# A minibinder for the RNA-binding domain of ribosomal protein uS4

A leucine on one of the target's helices stands out at this site, because the starting binder gathers a cluster of hydrophobic side chains around it. The target is the S4 RNA-binding domain of small ribosomal subunit protein uS4 from Methanocorpusculum labreanum, and the binder is a 72-residue helical miniprotein. Every structure and binding effect described here is a computational prediction, not a measurement.

Target sequence: RRLQTIVYRKGLARSPKQARQLITHGHIAINGQRVSVPSYMVSIAEEAGIMYYATSSLGDEANGERQRIMNQR

Starting binder: GYSPAEVAAILAELREIARRLEESDMPMFRYNARLYERFVARVEREGERAISPERLARILEEARSLLAIQEQ

Predicted starting complex, target first:
């Protein structure tokens, strides 16, 4: 299934057109990795990892380098 | 890097963007507005050294883009 369709169905966008814009402008990530291709074919495993990129980025910044260090593996 | 005045201006713009995103009837835009407000409050509390100039500029650019998409 296309990333654009899933972004729309998950409620991250109001329309398929808005979903495409969010993706092409770099606002969508899969498991923390920015994906800017609306036609990207998403696996079932990847669907759970789709989020706004800002959520992933700002979350890391808000928790600071301390949490990043604590989560190092 | 940015002067204190430049940082303050960027934070003020981010706060205005968050205010406008909060007006959306889409919960996800309002959620991102709260993330931006929390970020601004943290930088104001901890000072400009809490974030690199490169990350601050990137966050502002992302916020501007998100607002433009919401307002379409």
């Amino acid at each position: 299934r296309r990333l654009q369709t899933i972004v729309y169905r998950k409620g991250l966008a109001r329309s398929p057109k808005q979903a495409r814009q969010l993706i092409t402008h770099g606002h969508i990530a899969i498991n923390g990795q920015r994906v800017s291709v609306p036609s990207y074919m998403v696996s079932i495993a990847e669907e759970a990892g789709i989020m706004y990129y800002a959520t992933s980025s700002l979350g890391d910044e808000a928790n600071g380098e301390r949490q990043r260090i604590m989560n190092q593996r | 890097g940015y002067s204190p005045a430049e940082v303050a201006a960027i934070l003020a713009e981010l706060r205005e963007i968050a205010r406008r995103l909060e007006e959306s009837d889409m919960p996800m835009f309002r959620y991102n507005a709260r993330l931006y407000e929390r970020f601004v409050a943290r930088v104001e509390r901890e000072g400009e050294r809490a974030i690199s100039p490169e990350r601050l500029a990137r966050i502002l650019e992302e916020a501007r883009s998100l607002l433009a998409i919401q307002e379409q």

That leucine is target L58, surrounded by binder L35, Y36 and F39 from helix 2 and I59 from helix 3. Further along helix 3, binder L66 rests against target H27, and binder I69 sits among target Q18, Q21, L22 and H25. Mutations always refer to the binder. Each design is made from, and compared with, the parent, meaning the best design up to that point.

## The two binding helices

Once N32Q is introduced in helix 2, binding is expected to stay level with the parent. The asparagine lies against target Y52, whereas the longer glutamine hydrogen-bonds to target T55. One contact seems to replace the other, and the parent stays.

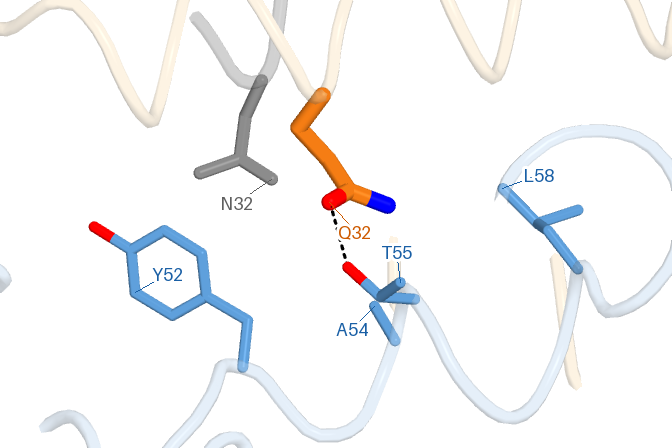
N32Q beside target Y52, A54, T55 and L58, with the old side chain gray, the new one orange and target residues blue. Dashes in these pictures mark polar contacts in a single prediction; the text counts only contacts that most of the models share.

Following F29Y and R42A, both in helix 2, the binder is predicted to bind less tightly. In the parent, F29 leans on target Q18 and R42 only grazes target E61. The variant cannot be placed reliably on the target. The added hydroxyl may fit poorly, but the two mutations cannot be separated.

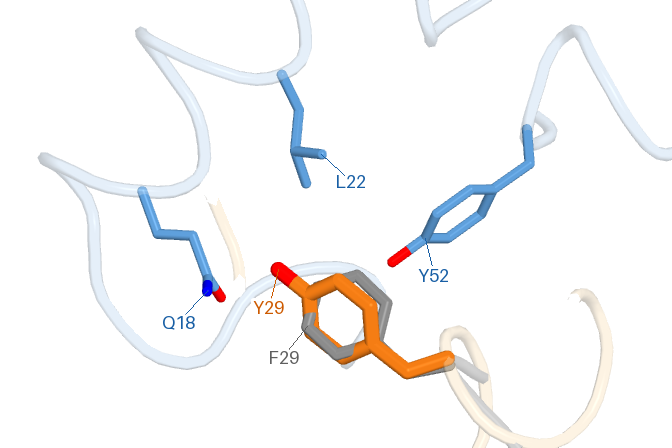
F29Y near target Q18, L22 and Y52, with the variant laid onto the parent's pose.

With R55E in helix 3, predicted binding is about the same. The arginine brushes target S57 and E61, and the glutamate finds no lasting partner. Binder E62 gains contacts with target A54 and T55, but the charge reversal brings no net benefit and is not kept.

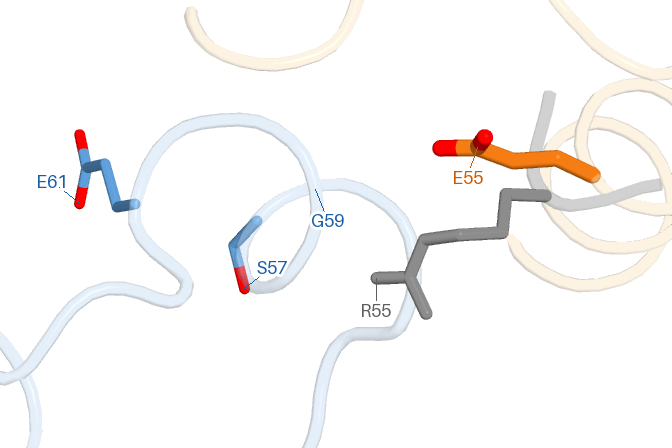
R55E with target S57, G59 and E61.

Between the parent and the L66P variant, the better predicted binder is the parent. L66 covers target H27, while the proline variant has no dependable bound structure. Proline lacks a backbone amide hydrogen, so it probably distorts helix 3 besides removing the leucine's contact.

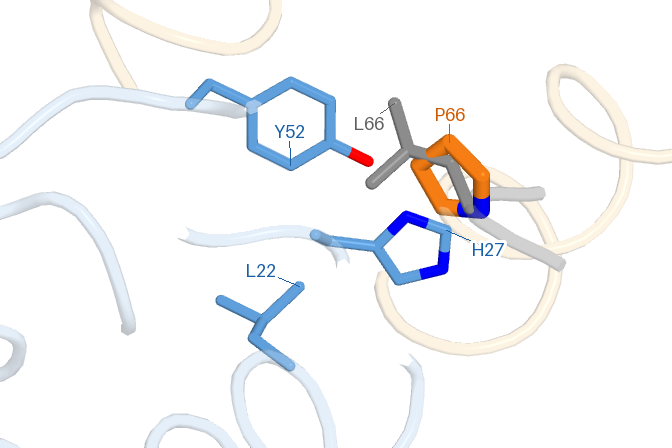
L66P with target L22, H27 and Y52.

The Y31R variant, altered in helix 2, is computed to bind about as strongly as the parent. The tyrosine skims target T55, and the arginine skims target Y52 and T55. Neither engages much in this setting, and the tyrosine stays.

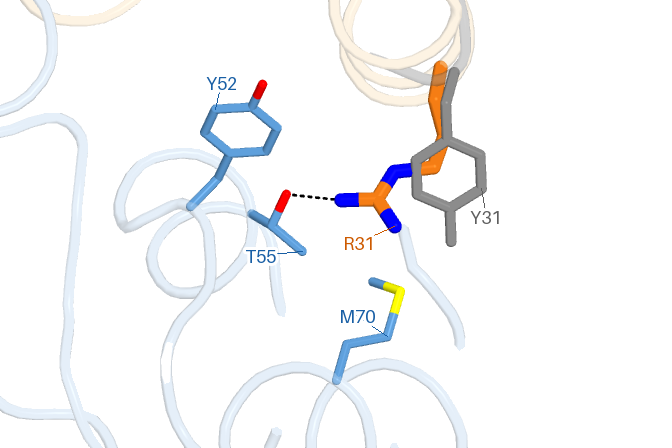
Y31R with target Y52, T55 and M70.

Once F29N and Y36L are combined, binding is expected to decrease. They remove the aromatic rings that meet target Q18 and L58, respectively, and no convincing complex emerges. Lost hydrophobic surface is a reasonable explanation, though either mutation could be responsible.

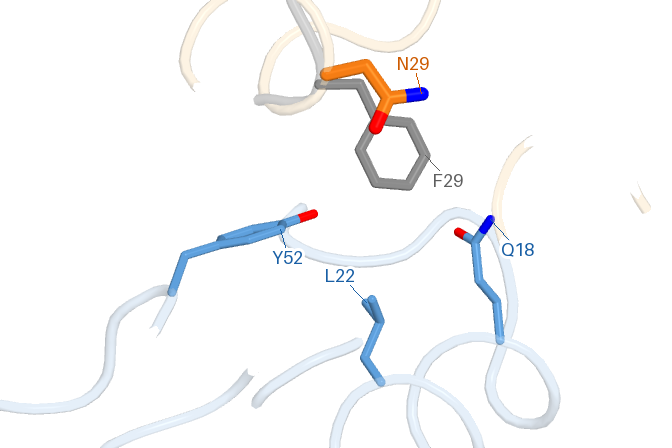
F29N near target Q18, L22 and Y52, with the variant laid onto the parent's pose.

## Helix 3 and the target's histidines

Following E62H and I69F, the binder is predicted to bind less tightly. In the parent, E62 forms a salt bridge with target R34, and I69 nestles beside target L22 and H25. Histidine gives up the negative charge, and phenylalanine may overfill the isoleucine's place, but the variant's position is too uncertain to tell.

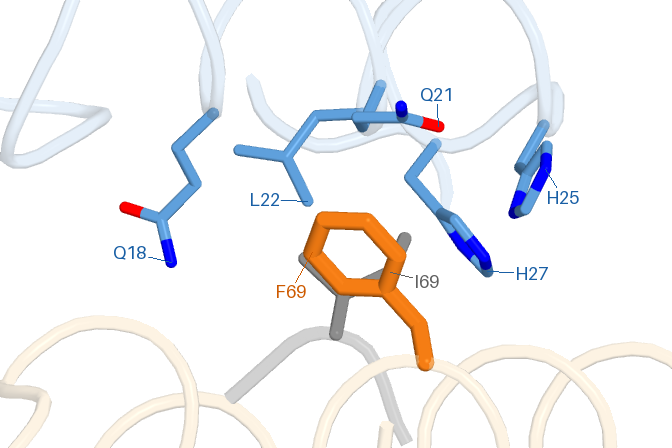
I69F among target Q18, Q21, L22, H25 and H27.

With R42L, S65Q, L66Q and I69L in place, predicted binding is worse. Binder R42 is peripheral, but S65 hydrogen-bonds to target H27, L66 covers that same ring, and I69 lies next to target H25. The variant has no reliable placement. Reshaping this whole patch probably spoils its fit, although no single mutation can be blamed.

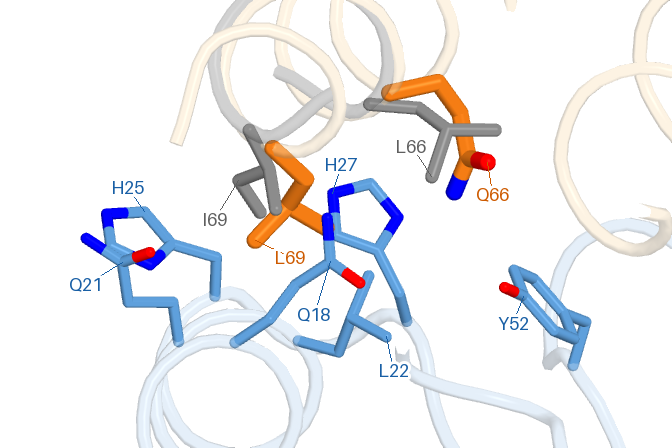
I69L and L66Q near target Q18, Q21, L22, H25, H27 and Y52, with the variant laid onto the parent's pose.

Between the parent and Q70N, neither is the better predicted binder. The glutamine hardly reaches target Q18, while the asparagine hydrogen-bonds to target R14 through both side chain and backbone. Exposed hydrogen bonds compete with water, which may explain why they add so little. The parent stays.

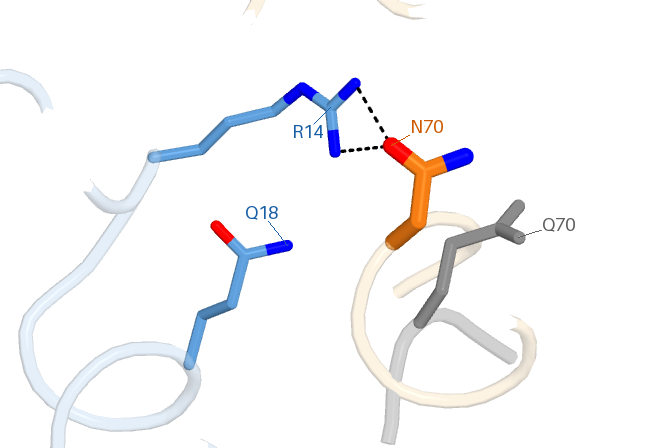
Q70N with target R14 and Q18.

## Around target L58

The variant carrying L35V and I59T is computed to bind about as strongly as the parent. Both original side chains contact target L58. Afterwards, V35 has no regular partner, T59 meets target S56, and the binder settles differently, with Y36 leaving target L58. New contacts from binder Y31 to target I69, and binder E62 to target A54 and T55, may compensate. The pair is not kept.

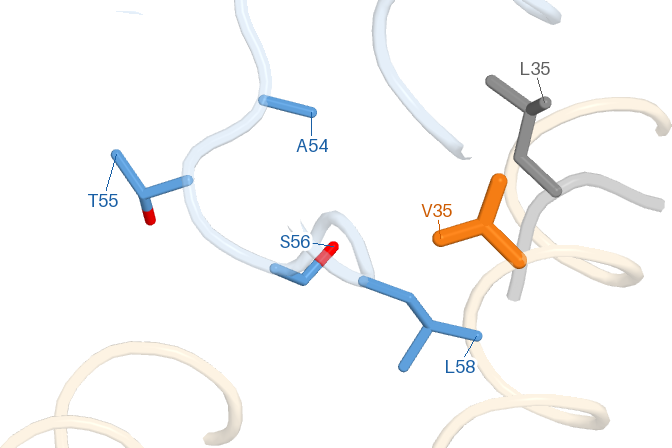
L35V with target A54, T55, S56 and L58.

Once R55M and I59V are introduced, binding is expected to stay level. Methionine reaches target L58, which the arginine does not, while the smaller valine moves from target L58 to S56. As the binder repositions, Y36 and F39 lose target L58 and E62 gains target A54 and T55. This patch apparently accepts several arrangements, and again the parent stays.

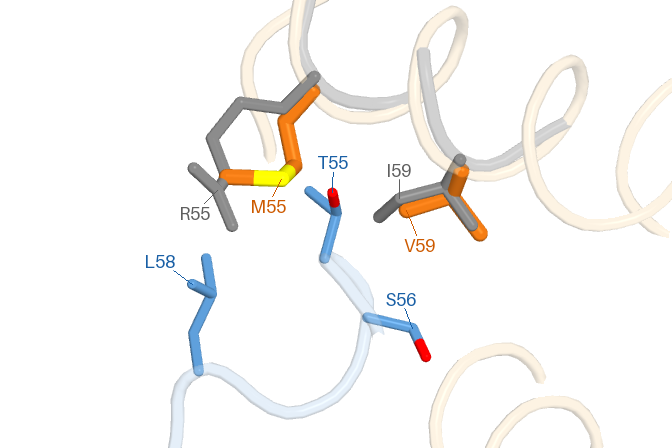
R55M and I59V with target T55, S56 and L58, the old binder laid onto the new pose.

## Helix 2 along target Y52 and T55

Following N32Q and Q70A together, the binder is predicted to bind more tightly. Q32 now keeps the asparagine's contact with target Y52 while also hydrogen-bonding to target T55. A70, like the glutamine before it, only brushes target Q18. Since N32Q alone is neutral, the gain seems to need Q70A, by itself or in combination; alanine's preference for helices could contribute. This design becomes the parent.

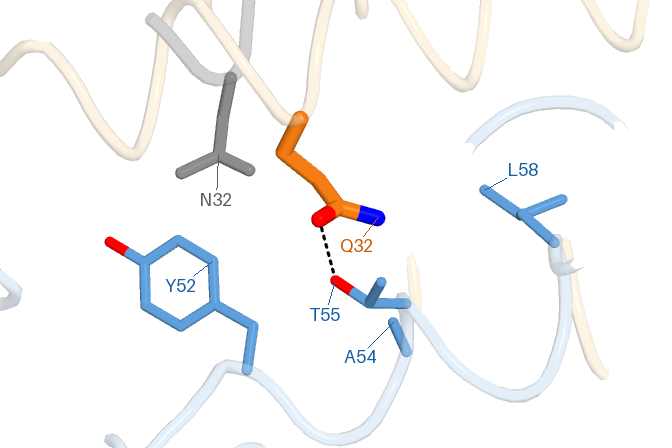
N32Q with target Y52, A54, T55 and L58.

With Y31R made in this parent, predicted binding is much better. The tyrosine here lies against target E65, yet the arginine holds no steady contact. The binder shifts, bringing M28 to target G11 and the L66 backbone into a hydrogen bond with target H27, while M26 leaves target G11 and F39 leaves target E61. These exchanges do not readily explain so large a gain. The mutation is carried forward, and its earlier neutral result shows how much background matters.

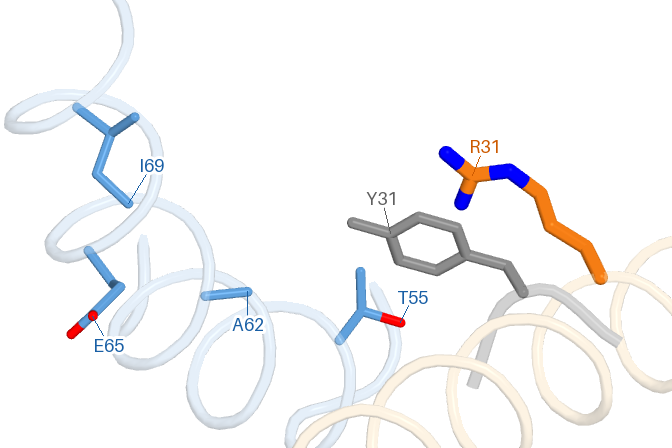
Y31R with target T55, A62, E65 and I69.

Between the parent and a variant with M26D, F29Y, L35F and I69W, the parent is by far the better predicted binder. Its loop residue M26 rests on target A13 and R14, F29 on target Q18 and Y52, and L35 on target T55, while I69 sits beside target L22 and H25. The variant yields no trustworthy complex. A new charge and three bulkier side chains offer several possible causes.

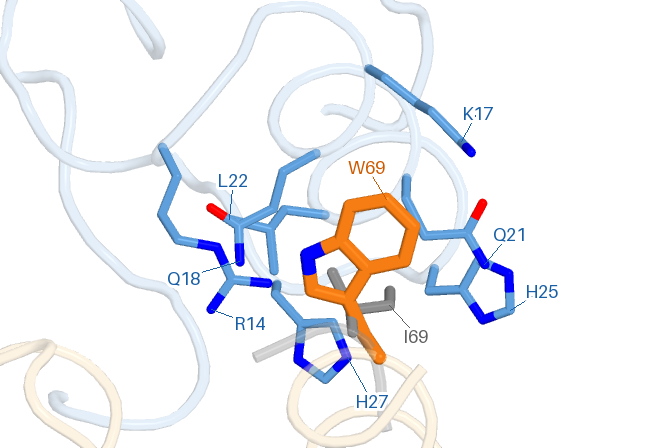
I69W among target R14, K17, Q18, Q21, L22, H25 and H27.

The variant with Q32A, L35H, Y36H and F39M is computed to bind far less strongly than the parent. A32 loses target Y52 and T55, and M39 loses target L58. H35 trades target T55 for L58 and E61, hydrogen-bonding to the L58 backbone, and H36 still touches target L58. The binder also moves, and M28, F29 and I59 each give up a contact. The histidines' contacts apparently cannot offset these losses.

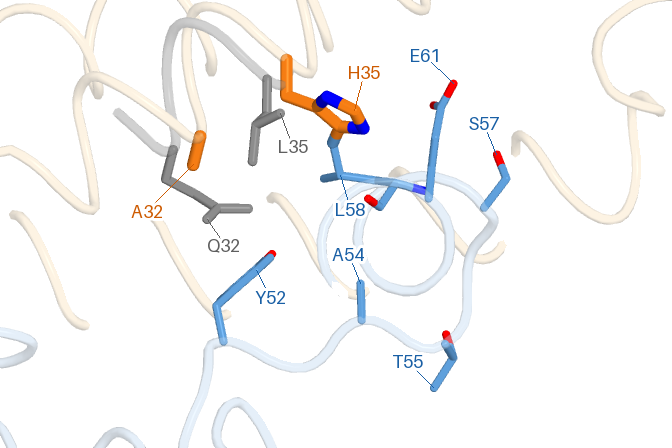
L35H and Q32A with target Y52, A54, T55, S57, L58 and E61.

Once M28E is introduced near the start of helix 2, binding is expected to increase. Glutamate keeps the methionine's contacts with target L12 and Y52 but not G11. Binder L35 moves from target T55 to A54, and binder L66 gains target Y52. No salt bridge to E28 appears, though its charge may suit this arginine-rich target. This design becomes the parent.

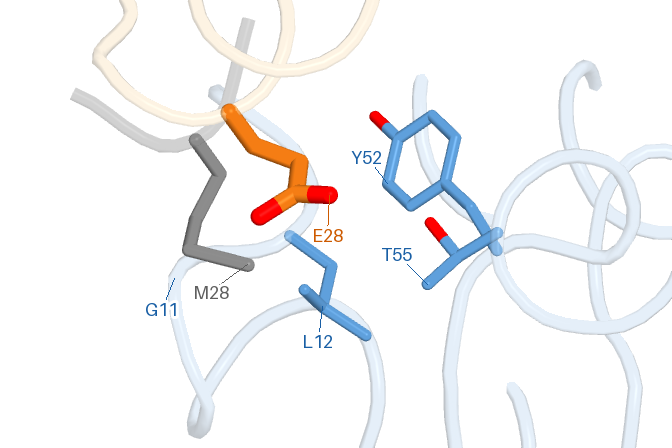
M28E with target G11, L12, Y52 and T55.

Following E28M and R55K, the binder is predicted to bind much less tightly. Methionine regains target G11. Lysine keeps the salt bridge that R55 makes with target E61 in this parent, but loses the hydrogen bond to the target S57 backbone. Binder L35 also leaves target A54 and L58. Undoing M28E probably explains part of the drop, and lysine may add to it.

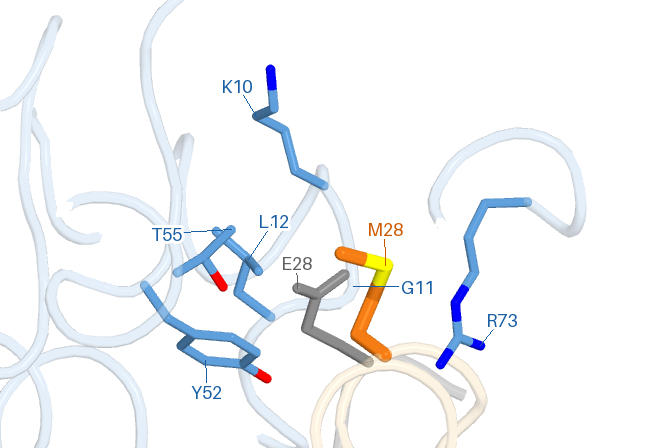
E28M with target K10, G11, L12, Y52, T55 and R73.

With F29M, R31Y, R34Y and F39L in place, predicted binding is better. Binder R31 and R34 have no steady partners in the parent. Now Y31 lies against target T55, R66 and I69, while Y34 meets target E65 and I69 and hydrogen-bonds to target N63. M29 keeps target Y52 but releases Q18, and L39 gives up target L58, E61 and A62.

Elsewhere, binder E28 forms a salt bridge with target R66, P27 reaches target M70, and R38 hydrogen-bonds to the target L58 backbone. Binder L35 loses target A54, R55 its salt bridge, and I59 target L58. Wider coverage of the target helix bearing R66 and I69 may outweigh these losses, but no mutation is isolated. All four are kept.

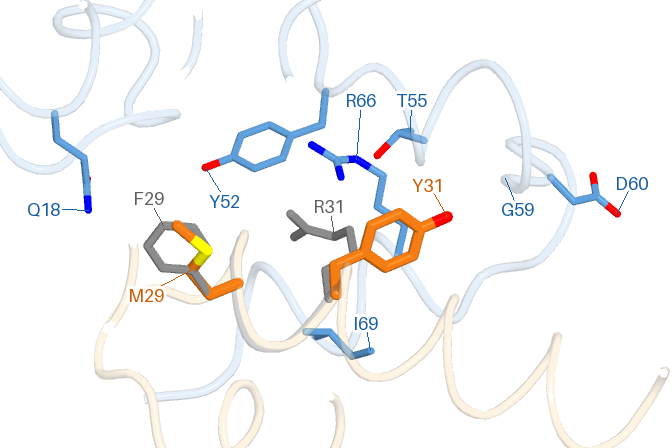
R31Y and F29M with target Q18, Y52, T55, G59, D60, R66 and I69, the old binder laid onto the new pose.

## The interface as a whole

This last design is the best overall, with a confidently modelled interface and far better predicted binding than the start. It carries M28E, F29M, N32Q, R34Y, F39L and Q70A, with position 31 back to tyrosine.

Final binder: GYSPAEVAAILAELREIARRLEESDMPEMRYQAYLYERLVARVEREGERAISPERLARILEEARSLLAIAEQ

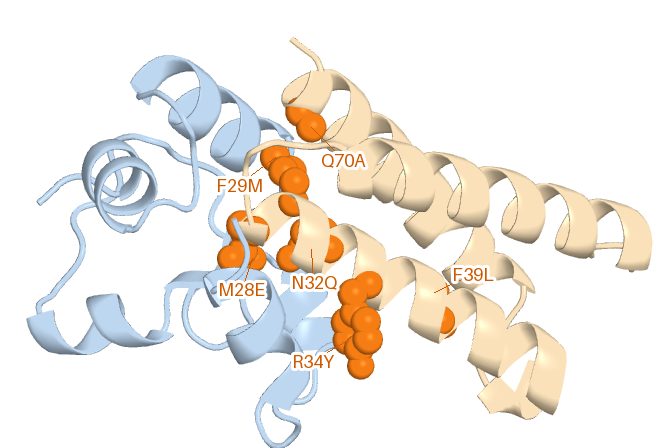
The final complex, with the target pale blue, the binder pale orange and side chains that differ from the start as orange spheres.

On helix 2, the predictions favor glutamate at binder position 28, near target L12, Y52 and R66, a hydrophobic side chain at 29 against target Y52, and glutamine at 32 spanning target Y52 and T55. Tyrosines at 31 and 34 suit the surface around target I69 in the final combination, although the preference at 31 depends on background. Binder L35 meets target T55, and Y36 maintains contact with target L58.

On helix 3, they favor keeping an acid at 62 opposite target R34, serine at 65 and leucine at 66 against target H27, and isoleucine at 69 beside target L22 and H25. They disfavor proline at 66. Designs with aromatics at 69, tyrosine or asparagine at 29, or histidines at 35 and 36 also fare worse, though always alongside other mutations, so these are cautions rather than rules.